Researcher: The target is mite group 2 allergen-like Ixo r 2, from Hyalella azteca.

Target sequence: MKSTLALLLVALAHAVLATEFQDCGSEALTVALEVESCDIPPCIVKRGDTLSATILFTADHDVETMTAAVTANIGGIEVPWPGFDDNACAYLLDGCPVAGGSLANWTYPVEVLPEYPPITTLATFRLLHDGDVHDEVCLQVPVTIV

Starting minibinder sequence: NNNDDSEEREELMRQIREQMRQIRELLREQERRDRNREMREFIEEIYEILRDLEERGRGRLRHPDLFLEFLRELRERIMEKFRQQ

This is the structural model for those sequences.
Amino acid sequence: MKSTLALLLVALAHAVLATEFQDCGSEALTVALEVESCDIPPCIVKRGDTLSATILFTADHDVETMTAAVTANIGGIEVPWPGFDDNACAYLLDGCPVAGGSLANWTYPVEVLPEYPPITTLATFRLLHDGDVHDEVCLQVPVTIV
Amino acid sequence: NNNDDSEEREELMRQIREQMRQIRELLREQERRDRNREMREFIEEIYEILRDLEERGRGRLRHPDLFLEFLRELRERIMEKFRQQ
Repeated sequence: MKSTLALLLVALAHAVLATEFQDCGSEALTVALEVESCDIPPCIVKRGDTLSATILFTADHDVETMTAAVTANIGGIEVPWPGFDDNACAYLLDGCPVAGGSLANWTYPVEVLPEYPPITTLATFRLLHDGDVHDEVCLQVPVTIV
Repeated sequence: NNNDDSEEREELMRQIREQMRQIRELLREQERRDRNREMREFIEEIYEILRDLEERGRGRLRHPDLFLEFLRELRERIMEKFRQQ
């Protein structure tokens, strides 16, 4: 009973410190984002830095494997972003499979490559399953690369 | 074989410059056609991005292969946008 209350208080603390985002069709029951040093977008990211990004989500059903995908919106077109490791299972705290109803933690060390263009864009992050057809997580965050 | 690494890098830089040239040609060809305001604004946005990328490409790129991959994806998506008009 005390342990349940403590878990709720930790979850609420994470929600207060989370990064604002727009959900773009997540199947997950809950989704929260924390980007290092970013509370209110646009997230200012400096080329050459590495920053931590965490997605906490409650899976809506059992998921055997997951793929991560990132795109940037440039003038209304979506451009796949190179250099991301698309094996989401490797960055889930408890790995795959993910049990339905469980809270999962995907944490990724984002390297902002010096080669990235210095743009302001709407970034779309997806955690996909079932042959990349279903968005367990879909979130959008404005990012400014400096 | 240190010369092989330098030759691979020079080839990547050549391909990078070629991709940038091809994107500029796509934009110039589209500019010659009558275009609405949205298309002109899109083309101007891409020119600004290319200008900055050219300045960065004159410096030493840490990951020229990823830079080339980005340019190829950008070019492909621009071509798709122009086809859908």

Every structure and outcome here reflects how a prediction model sees the interface, and none is a laboratory measurement.

Does making p.Glu69Phe and p.Arg77Ile in the binder's third helix hurt predicted binding?

Modeller: Yes, badly. In the starting design, Glu69 rests against the target's Pro82. Arg77 lies along the target's Ile77, Val79 and Pro80 and hydrogen-bonds to its Glu78 backbone. An isoleucine side chain cannot make that bond, which may matter, but the mutant has no reliable placement, so the two changes cannot be separated. The starting design remains the running best.

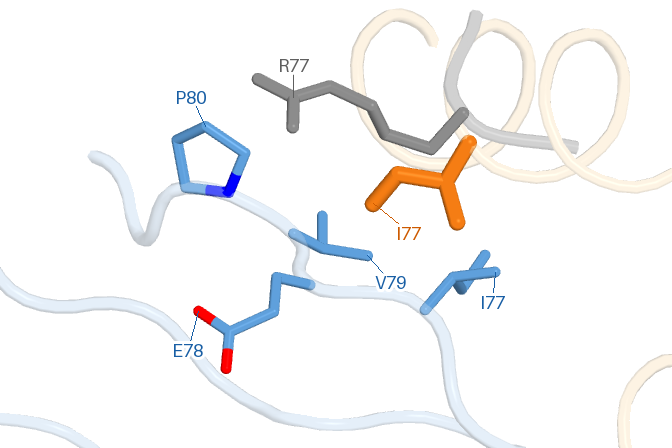
The binder's p.Arg77Ile, overlaid on the earlier design's pose near target Ile77, Glu78, Val79 and Pro80, with the old side chain gray, the new one orange and target residues blue. In every panel, a dashed line is a polar contact in that particular model; the discussion ignores those that don't recur across predictions.

Researcher: Indicate whether p.Phe42Tyr with p.Arg62Lys raises, lowers or preserves predicted binding.

Modeller: It lowers it sharply. Phe42, in the second helix, covers the target's Gly75 and Ile77. Arg62, in the following loop, touches the target's Pro114 and bonds through its backbone to Glu115. Both changes look conservative, yet the mutant's position becomes uncertain. Tyrosine's hydroxyl may suit that nonpolar patch poorly, though the lysine could also be responsible.

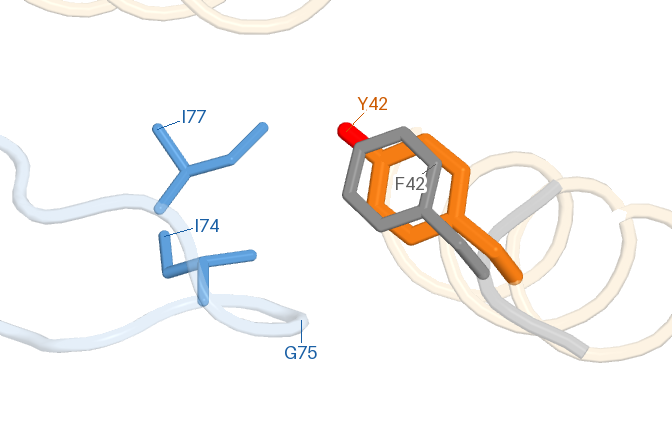
The binder's p.Phe42Tyr beside target Ile74, Gly75 and Ile77.

Researcher: If p.Leu66Met and p.Glu73Met were the only differences from the running best, would predicted binding remain the same?

Modeller: No, it would decrease. These third-helix positions keep their partners on the target, Gly83 and Leu113 for position 66 and Pro80 for position 73. However, the binder's Phe70, between them, loses contact with target Val79. The flexible methionines may disturb how that ring sits.

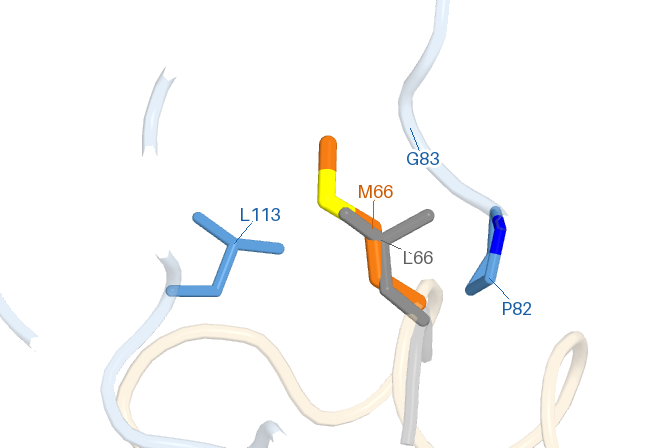
The binder's p.Leu66Met beside target Pro82, Gly83 and Leu113.

Researcher: Do p.Ile49Val and p.Glu73Asp hurt binding in the model?

Modeller: No, they help. In the second helix, Ile49 leans on the target's Ile119, whereas valine only grazes Ile119 and Ile74. Asp73 keeps the contact with target Pro80. Elsewhere, the binder's Glu45 settles against target Gly75, and its Leu74 against target Val79. Shorter side chains may let the helices sit closer. This mutant becomes the running best.

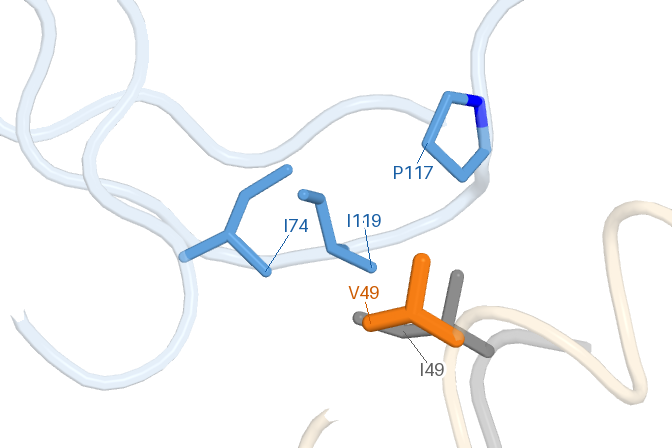
The binder's p.Ile49Val beside target Ile74, Pro117 and Ile119.

Researcher: What does the model expect from p.Met20Leu with p.Ile46Val: higher, lower or preserved binding?

Modeller: Higher. Position 20, in the first helix, has no lasting target contact with either side chain. Position 46, in the second, only brushes the target's Ile74 before and after. The binder's Val49 now reaches target Pro117, so a small repacking could explain the gain. Both changes carry forward.

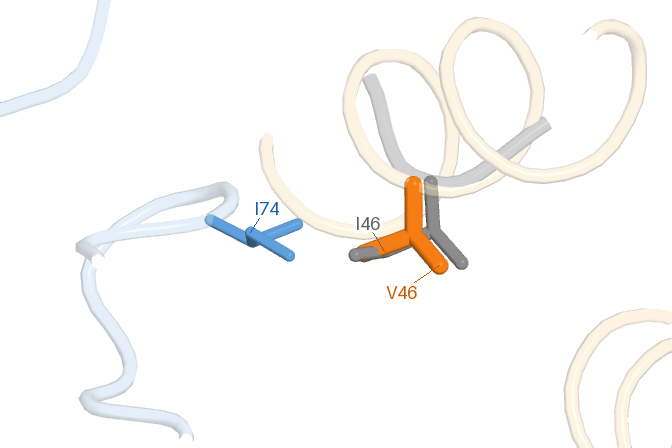
The binder's p.Ile46Val beside target Ile74.

Researcher: With only p.Val49Leu and p.Leu66Asp added, would predicted binding stay the same?

Modeller: No, it would fall steeply. Leu49 meets the target's Ile74 and Pro117, as valine does. Asp66 still meets target Leu113 but loses Gly83, and the binder's Glu45 no longer rests against target Gly75. A carboxylate beside a leucine is probably costly, because it gives up water without gaining a polar partner. The larger residue at 49 may contribute too.

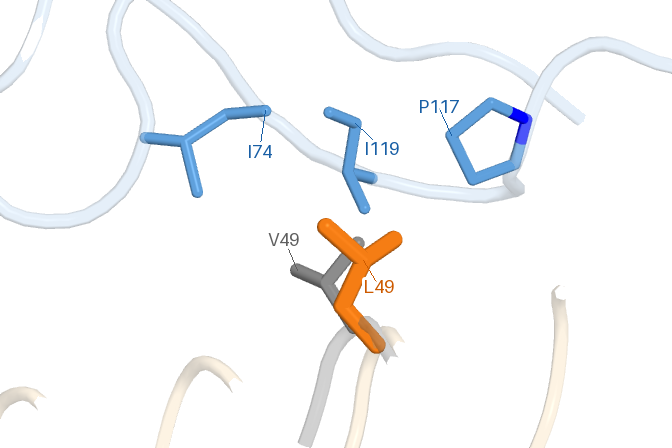
The binder's p.Val49Leu beside target Ile74, Pro117 and Ile119.

Researcher: Are p.Asp34Gly and p.Asp73Glu predicted to hurt binding?

Modeller: Yes, they are. Position 34, in the loop after the first helix, stays clear of the target, and position 73 touches target Pro80 with either acid. The contacts don't explain the decline. It fits a preference for the shorter aspartate at 73, but glycine could equally loosen the loop.

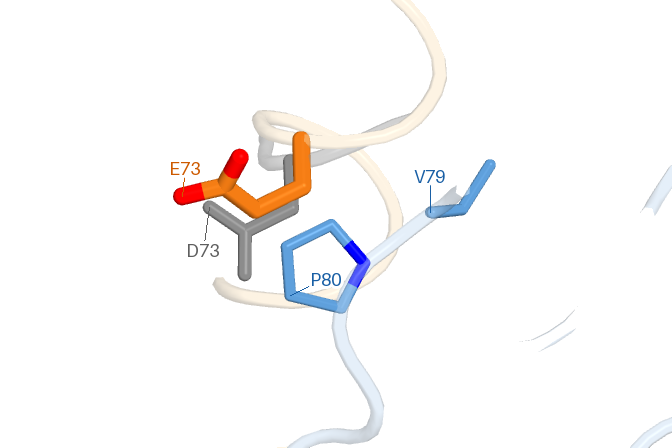
The binder's p.Asp73Glu beside target Val79 and Pro80.

Researcher: Indicate whether p.Val46Ala with p.Arg77Glu raises, lowers or preserves computed binding.

Modeller: It lowers it greatly, and the model cannot place the mutant with confidence. Val46 only skims the target's Ile74, though alanine could leave a gap within the binder. Arg77 lies over the target's Val79 and Pro80 and bonds to the Glu78 backbone. Glutamate cannot donate that bond and would bring negative charge near an acidic residue, making it a plausible cause.

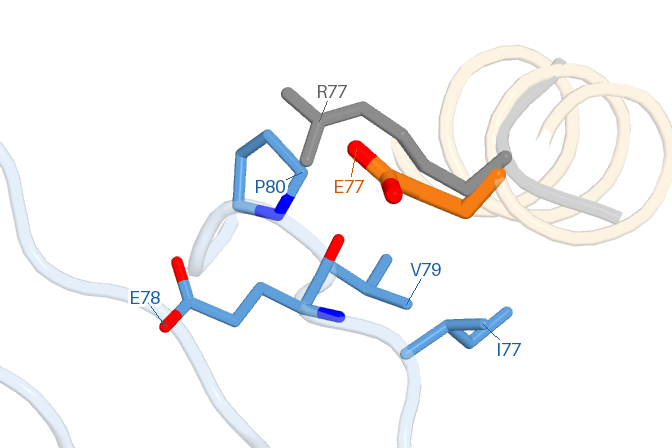
The binder's p.Arg77Glu, overlaid on the earlier design's pose near target Ile77, Glu78, Val79 and Pro80.

Researcher: If p.Val49Ile and p.Leu66Lys were the only differences, would the prediction hold steady?

Modeller: No, predicted binding would drop heavily. In the running best, Val49 meets the target's Ile74 and Pro117, and Leu66 meets its Gly83 and Leu113. The mutant has no dependable pose to compare. Either charge at 66 now accompanies a large loss, suggesting that this nonpolar spot disfavors charge, but each comes paired with a larger residue at 49.

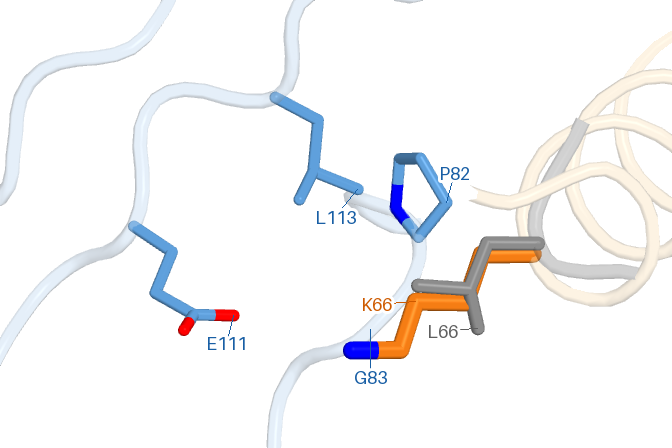
The binder's p.Leu66Lys beside target Pro82, Gly83, Glu111 and Leu113.

Researcher: Do p.Phe70Met and p.Lys81Phe hurt modelled binding?

Modeller: Yes, severely, with no clear docking position left. Phe70 sits among the target's Ile74, Val79 and Pro82, while Lys81, further along the third helix, lies against target Ile77. Methionine lacks the broad, rigid face that seems to fill this hydrophobic patch. A bulky ring at 81 could also be at fault.

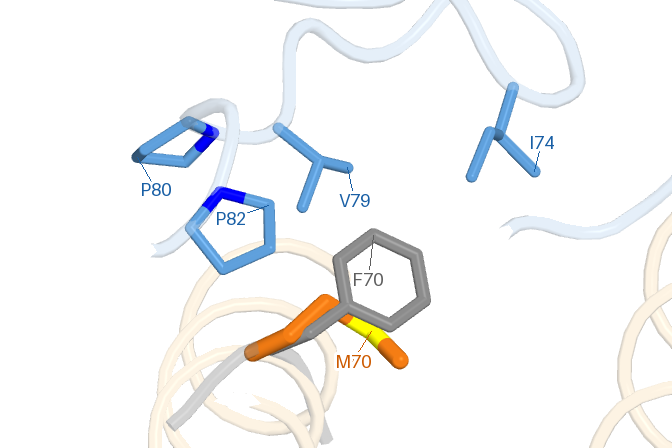
The binder's p.Phe70Met, overlaid on the earlier design's pose near target Ile74, Val79, Pro80 and Pro82.

Researcher: Do p.Phe42Ile, p.Asp52Thr and p.Arg62Ala together raise, lower or preserve predicted binding?

Modeller: They lower it by a wide margin, and the pose is again uncertain. Isoleucine replaces the flat ring over the target's Gly75 and Ile77. Threonine, a poor helix former, replaces the second-helix aspartate beside target Pro118. Alanine could keep the backbone bond to target Glu115, but has little side chain to offer Pro114. No single change can be blamed.

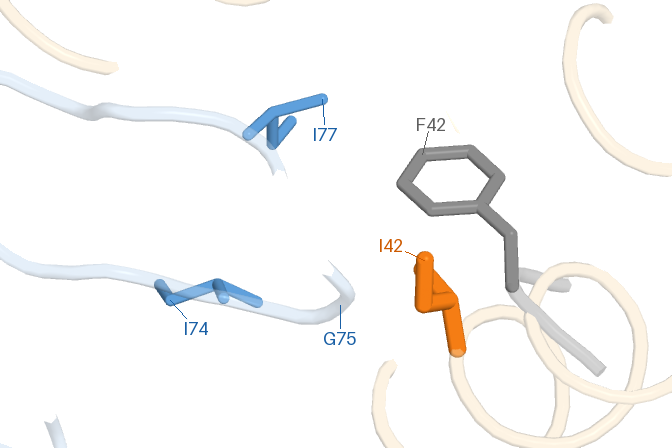
The binder's p.Phe42Ile, overlaid on the earlier design's pose near target Ile74, Gly75 and Ile77.

Researcher: Would predicted binding remain the same with just p.Arg56His and p.His63Tyr?

Modeller: No, it would decrease. Arg56, late in the second helix, sits near the target's like-charged Arg47, but it bonds to the Pro114 backbone and touches Glu115. Histidine makes only glancing contacts there. In the loop, Tyr63 keeps histidine's contacts with target Leu113 and Glu115 and adds Pro114. The binder's Phe70 gains target Pro117, while its Leu66 loses target Gly83. Arginine's reach may be worth more than relief from the repulsion.

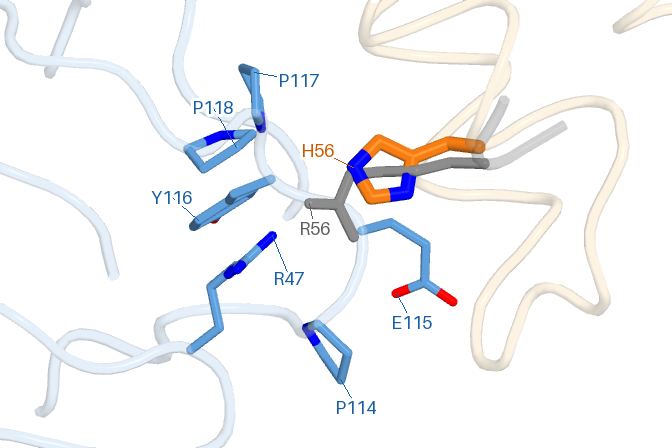
The binder's p.Arg56His beside target Arg47, Pro114, Glu115, Tyr116, Pro117 and Pro118.

Researcher: Does combining p.Glu69Asp, p.Arg77Met and p.Lys81Arg hurt binding in the prediction?

Modeller: Yes, greatly. Asp69 gives up glutamate's faint contact with the target's Pro82 and Gly83, and Arg81 touches target Ile77 just as lysine does. Met77 lies against the target's Ile77 and Val79 but loses Pro80 and the bond to the Glu78 backbone. That is the clearest structural loss, and it suggests that a long greasy chain cannot stand in for arginine.

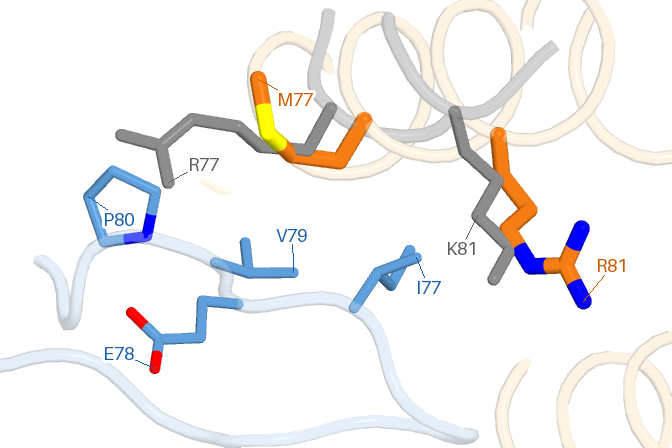
The binder's p.Arg77Met and p.Lys81Arg beside target Ile77, Glu78, Val79 and Pro80.

Researcher: Indicate whether p.Asp52Tyr with p.Leu61Phe raises, lowers or preserves predicted binding.

Modeller: It raises it. Asp52 touches only the target's Pro118. Tyrosine stretches along Glu115, Tyr116, Pro117 and Pro118 and hydrogen-bonds to Arg47 and the Pro114 backbone. Aromatic rings sit well against prolines, so this is the likelier source of the gain, as Phe61 in the loop simply keeps leucine's contact with target Glu115.

The binder's Phe67 also gains target Pro82 and Leu113, while its Leu66 loses target Gly83. Its Arg56 now leans on target Pro114, giving up the bond there and the contact with Glu115. This mutant is the new running best.

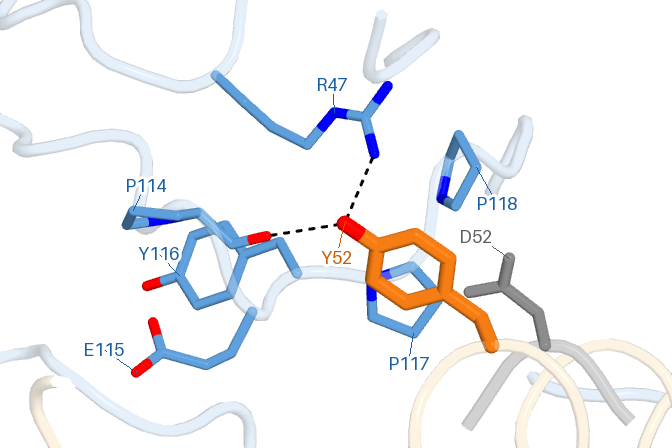
The binder's p.Asp52Tyr beside target Arg47, Pro114, Glu115, Tyr116, Pro117 and Pro118.

Researcher: If p.Tyr52Asp and p.Arg77Gly were the only differences from that design, would predicted binding be unchanged?

Modeller: No, it would be far weaker. Position 52 loses its hydrogen bonds and retreats to target Pro118. The binder's Arg56 again sits close to the target's Arg47, and its Phe67 loses target Pro82 and Leu113. Gly77 merely grazes target Ile77, giving up Pro80 and the Glu78 backbone, and may weaken the helix. Separate parts of the interface erode together, so both changes probably cost something.

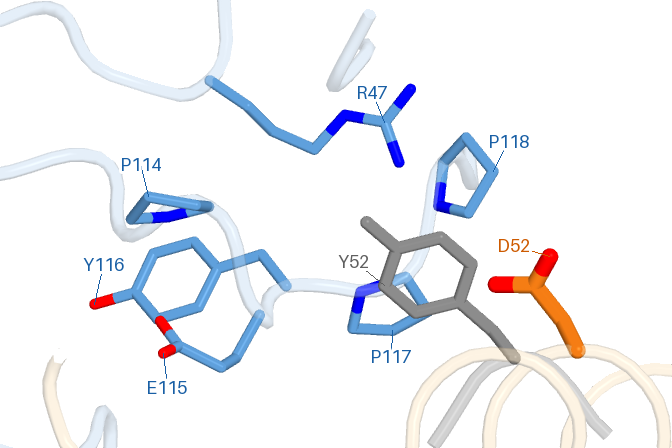
The binder's p.Tyr52Asp beside target Arg47, Pro114, Glu115, Tyr116, Pro117 and Pro118.

Researcher: Are p.Gly57Ala and p.Arg62Lys expected to hurt binding?

Modeller: Yes. Position 57, near the end of the second helix, stays off the target. Lys62 keeps the backbone bond to target Glu115, touches Pro114 and adds a salt bridge to Glu111. But the binder's Tyr52, Arg56 and Phe70 lose contact with target Glu115, Pro114 and Trp81, respectively. An exposed salt bridge may be too weak to repay that lost packing.

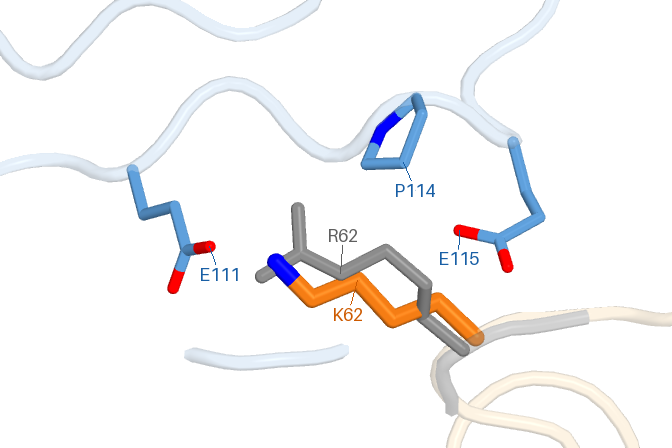
The binder's p.Arg62Lys beside target Glu111, Pro114 and Glu115.

Researcher: Do p.Glu48Arg, p.Gly57Ala and p.Ile78Val raise, lower or preserve modelled binding?

Modeller: They raise it, and all three carry forward. Second-helix positions 48 and 57 make no lasting target contact, and position 78, in the third helix, only brushes target Ile77 either way. The binder's Glu45 even loses its bond to the target's Gly75 backbone, so contacts don't explain the gain. Alanine may steady the helix, and its presence here makes Lys62 the likelier problem in the previous mutant.

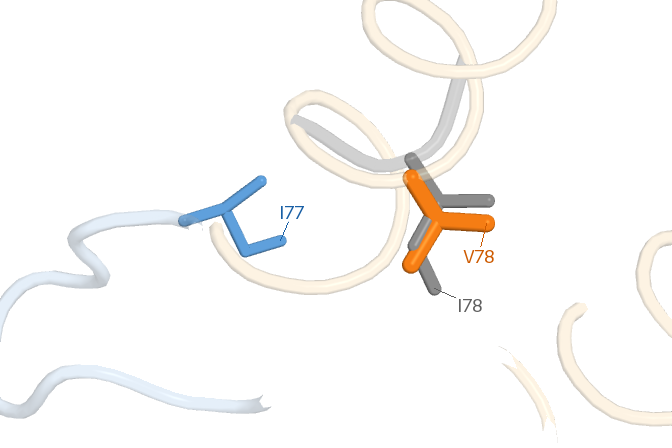
The binder's p.Ile78Val beside target Ile77.

Researcher: Which design is best overall?

Modeller: This last mutant, which is predicted to bind far better than the start and has a confidently modelled interface. It carries p.Met20Leu, p.Ile46Val, p.Glu48Arg, p.Ile49Val, p.Asp52Tyr, p.Gly57Ala, p.Leu61Phe, p.Glu73Asp and p.Ile78Val.

Final sequence: NNNDDSEEREELMRQIREQLRQIRELLREQERRDRNREMREFIEEVYRVLRYLEERARGRFRHPDLFLEFLRDLRERVMEKFRQQ

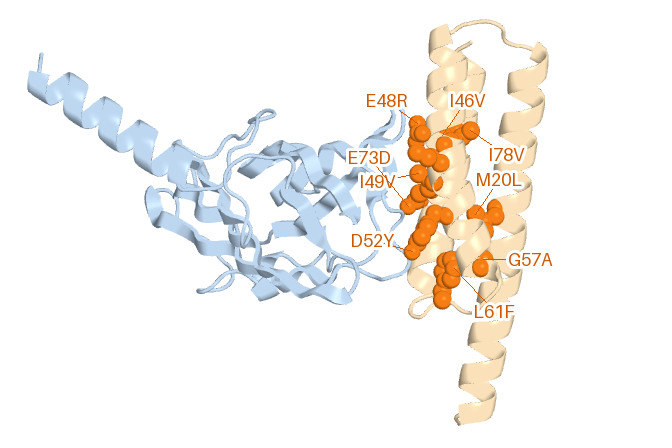
The whole final complex, with the target pale blue, the binder pale orange and side chains that differ from the start shown as orange spheres.

Researcher: What does this target want from a binder?

Modeller: The predictions favor aromatic and nonpolar packing, secured by hydrogen bonds to the target's backbone. Over the target's strands, they favor the binder's Phe42 against Gly75 and Ile77, Phe70 against Ile74, Val79, Trp81 and Pro82, and a long hydrogen-bond donor, Arg77, reaching the Glu78 backbone. Along the target's proline-rich loop, they favor Tyr52, which offers both a ring and a hydroxyl, supported by Arg56, Phe67 and backbone bonds from Arg62 and His63 to target Glu115. Compact side chains appear to suit binder positions 49 and 73.

The predictions argue against replacing the binder's Arg77, Phe42, Phe70 or Arg62, putting a charge at 66, or trading packing for an exposed salt bridge. Every mutant combines changes, so each preference remains an inference.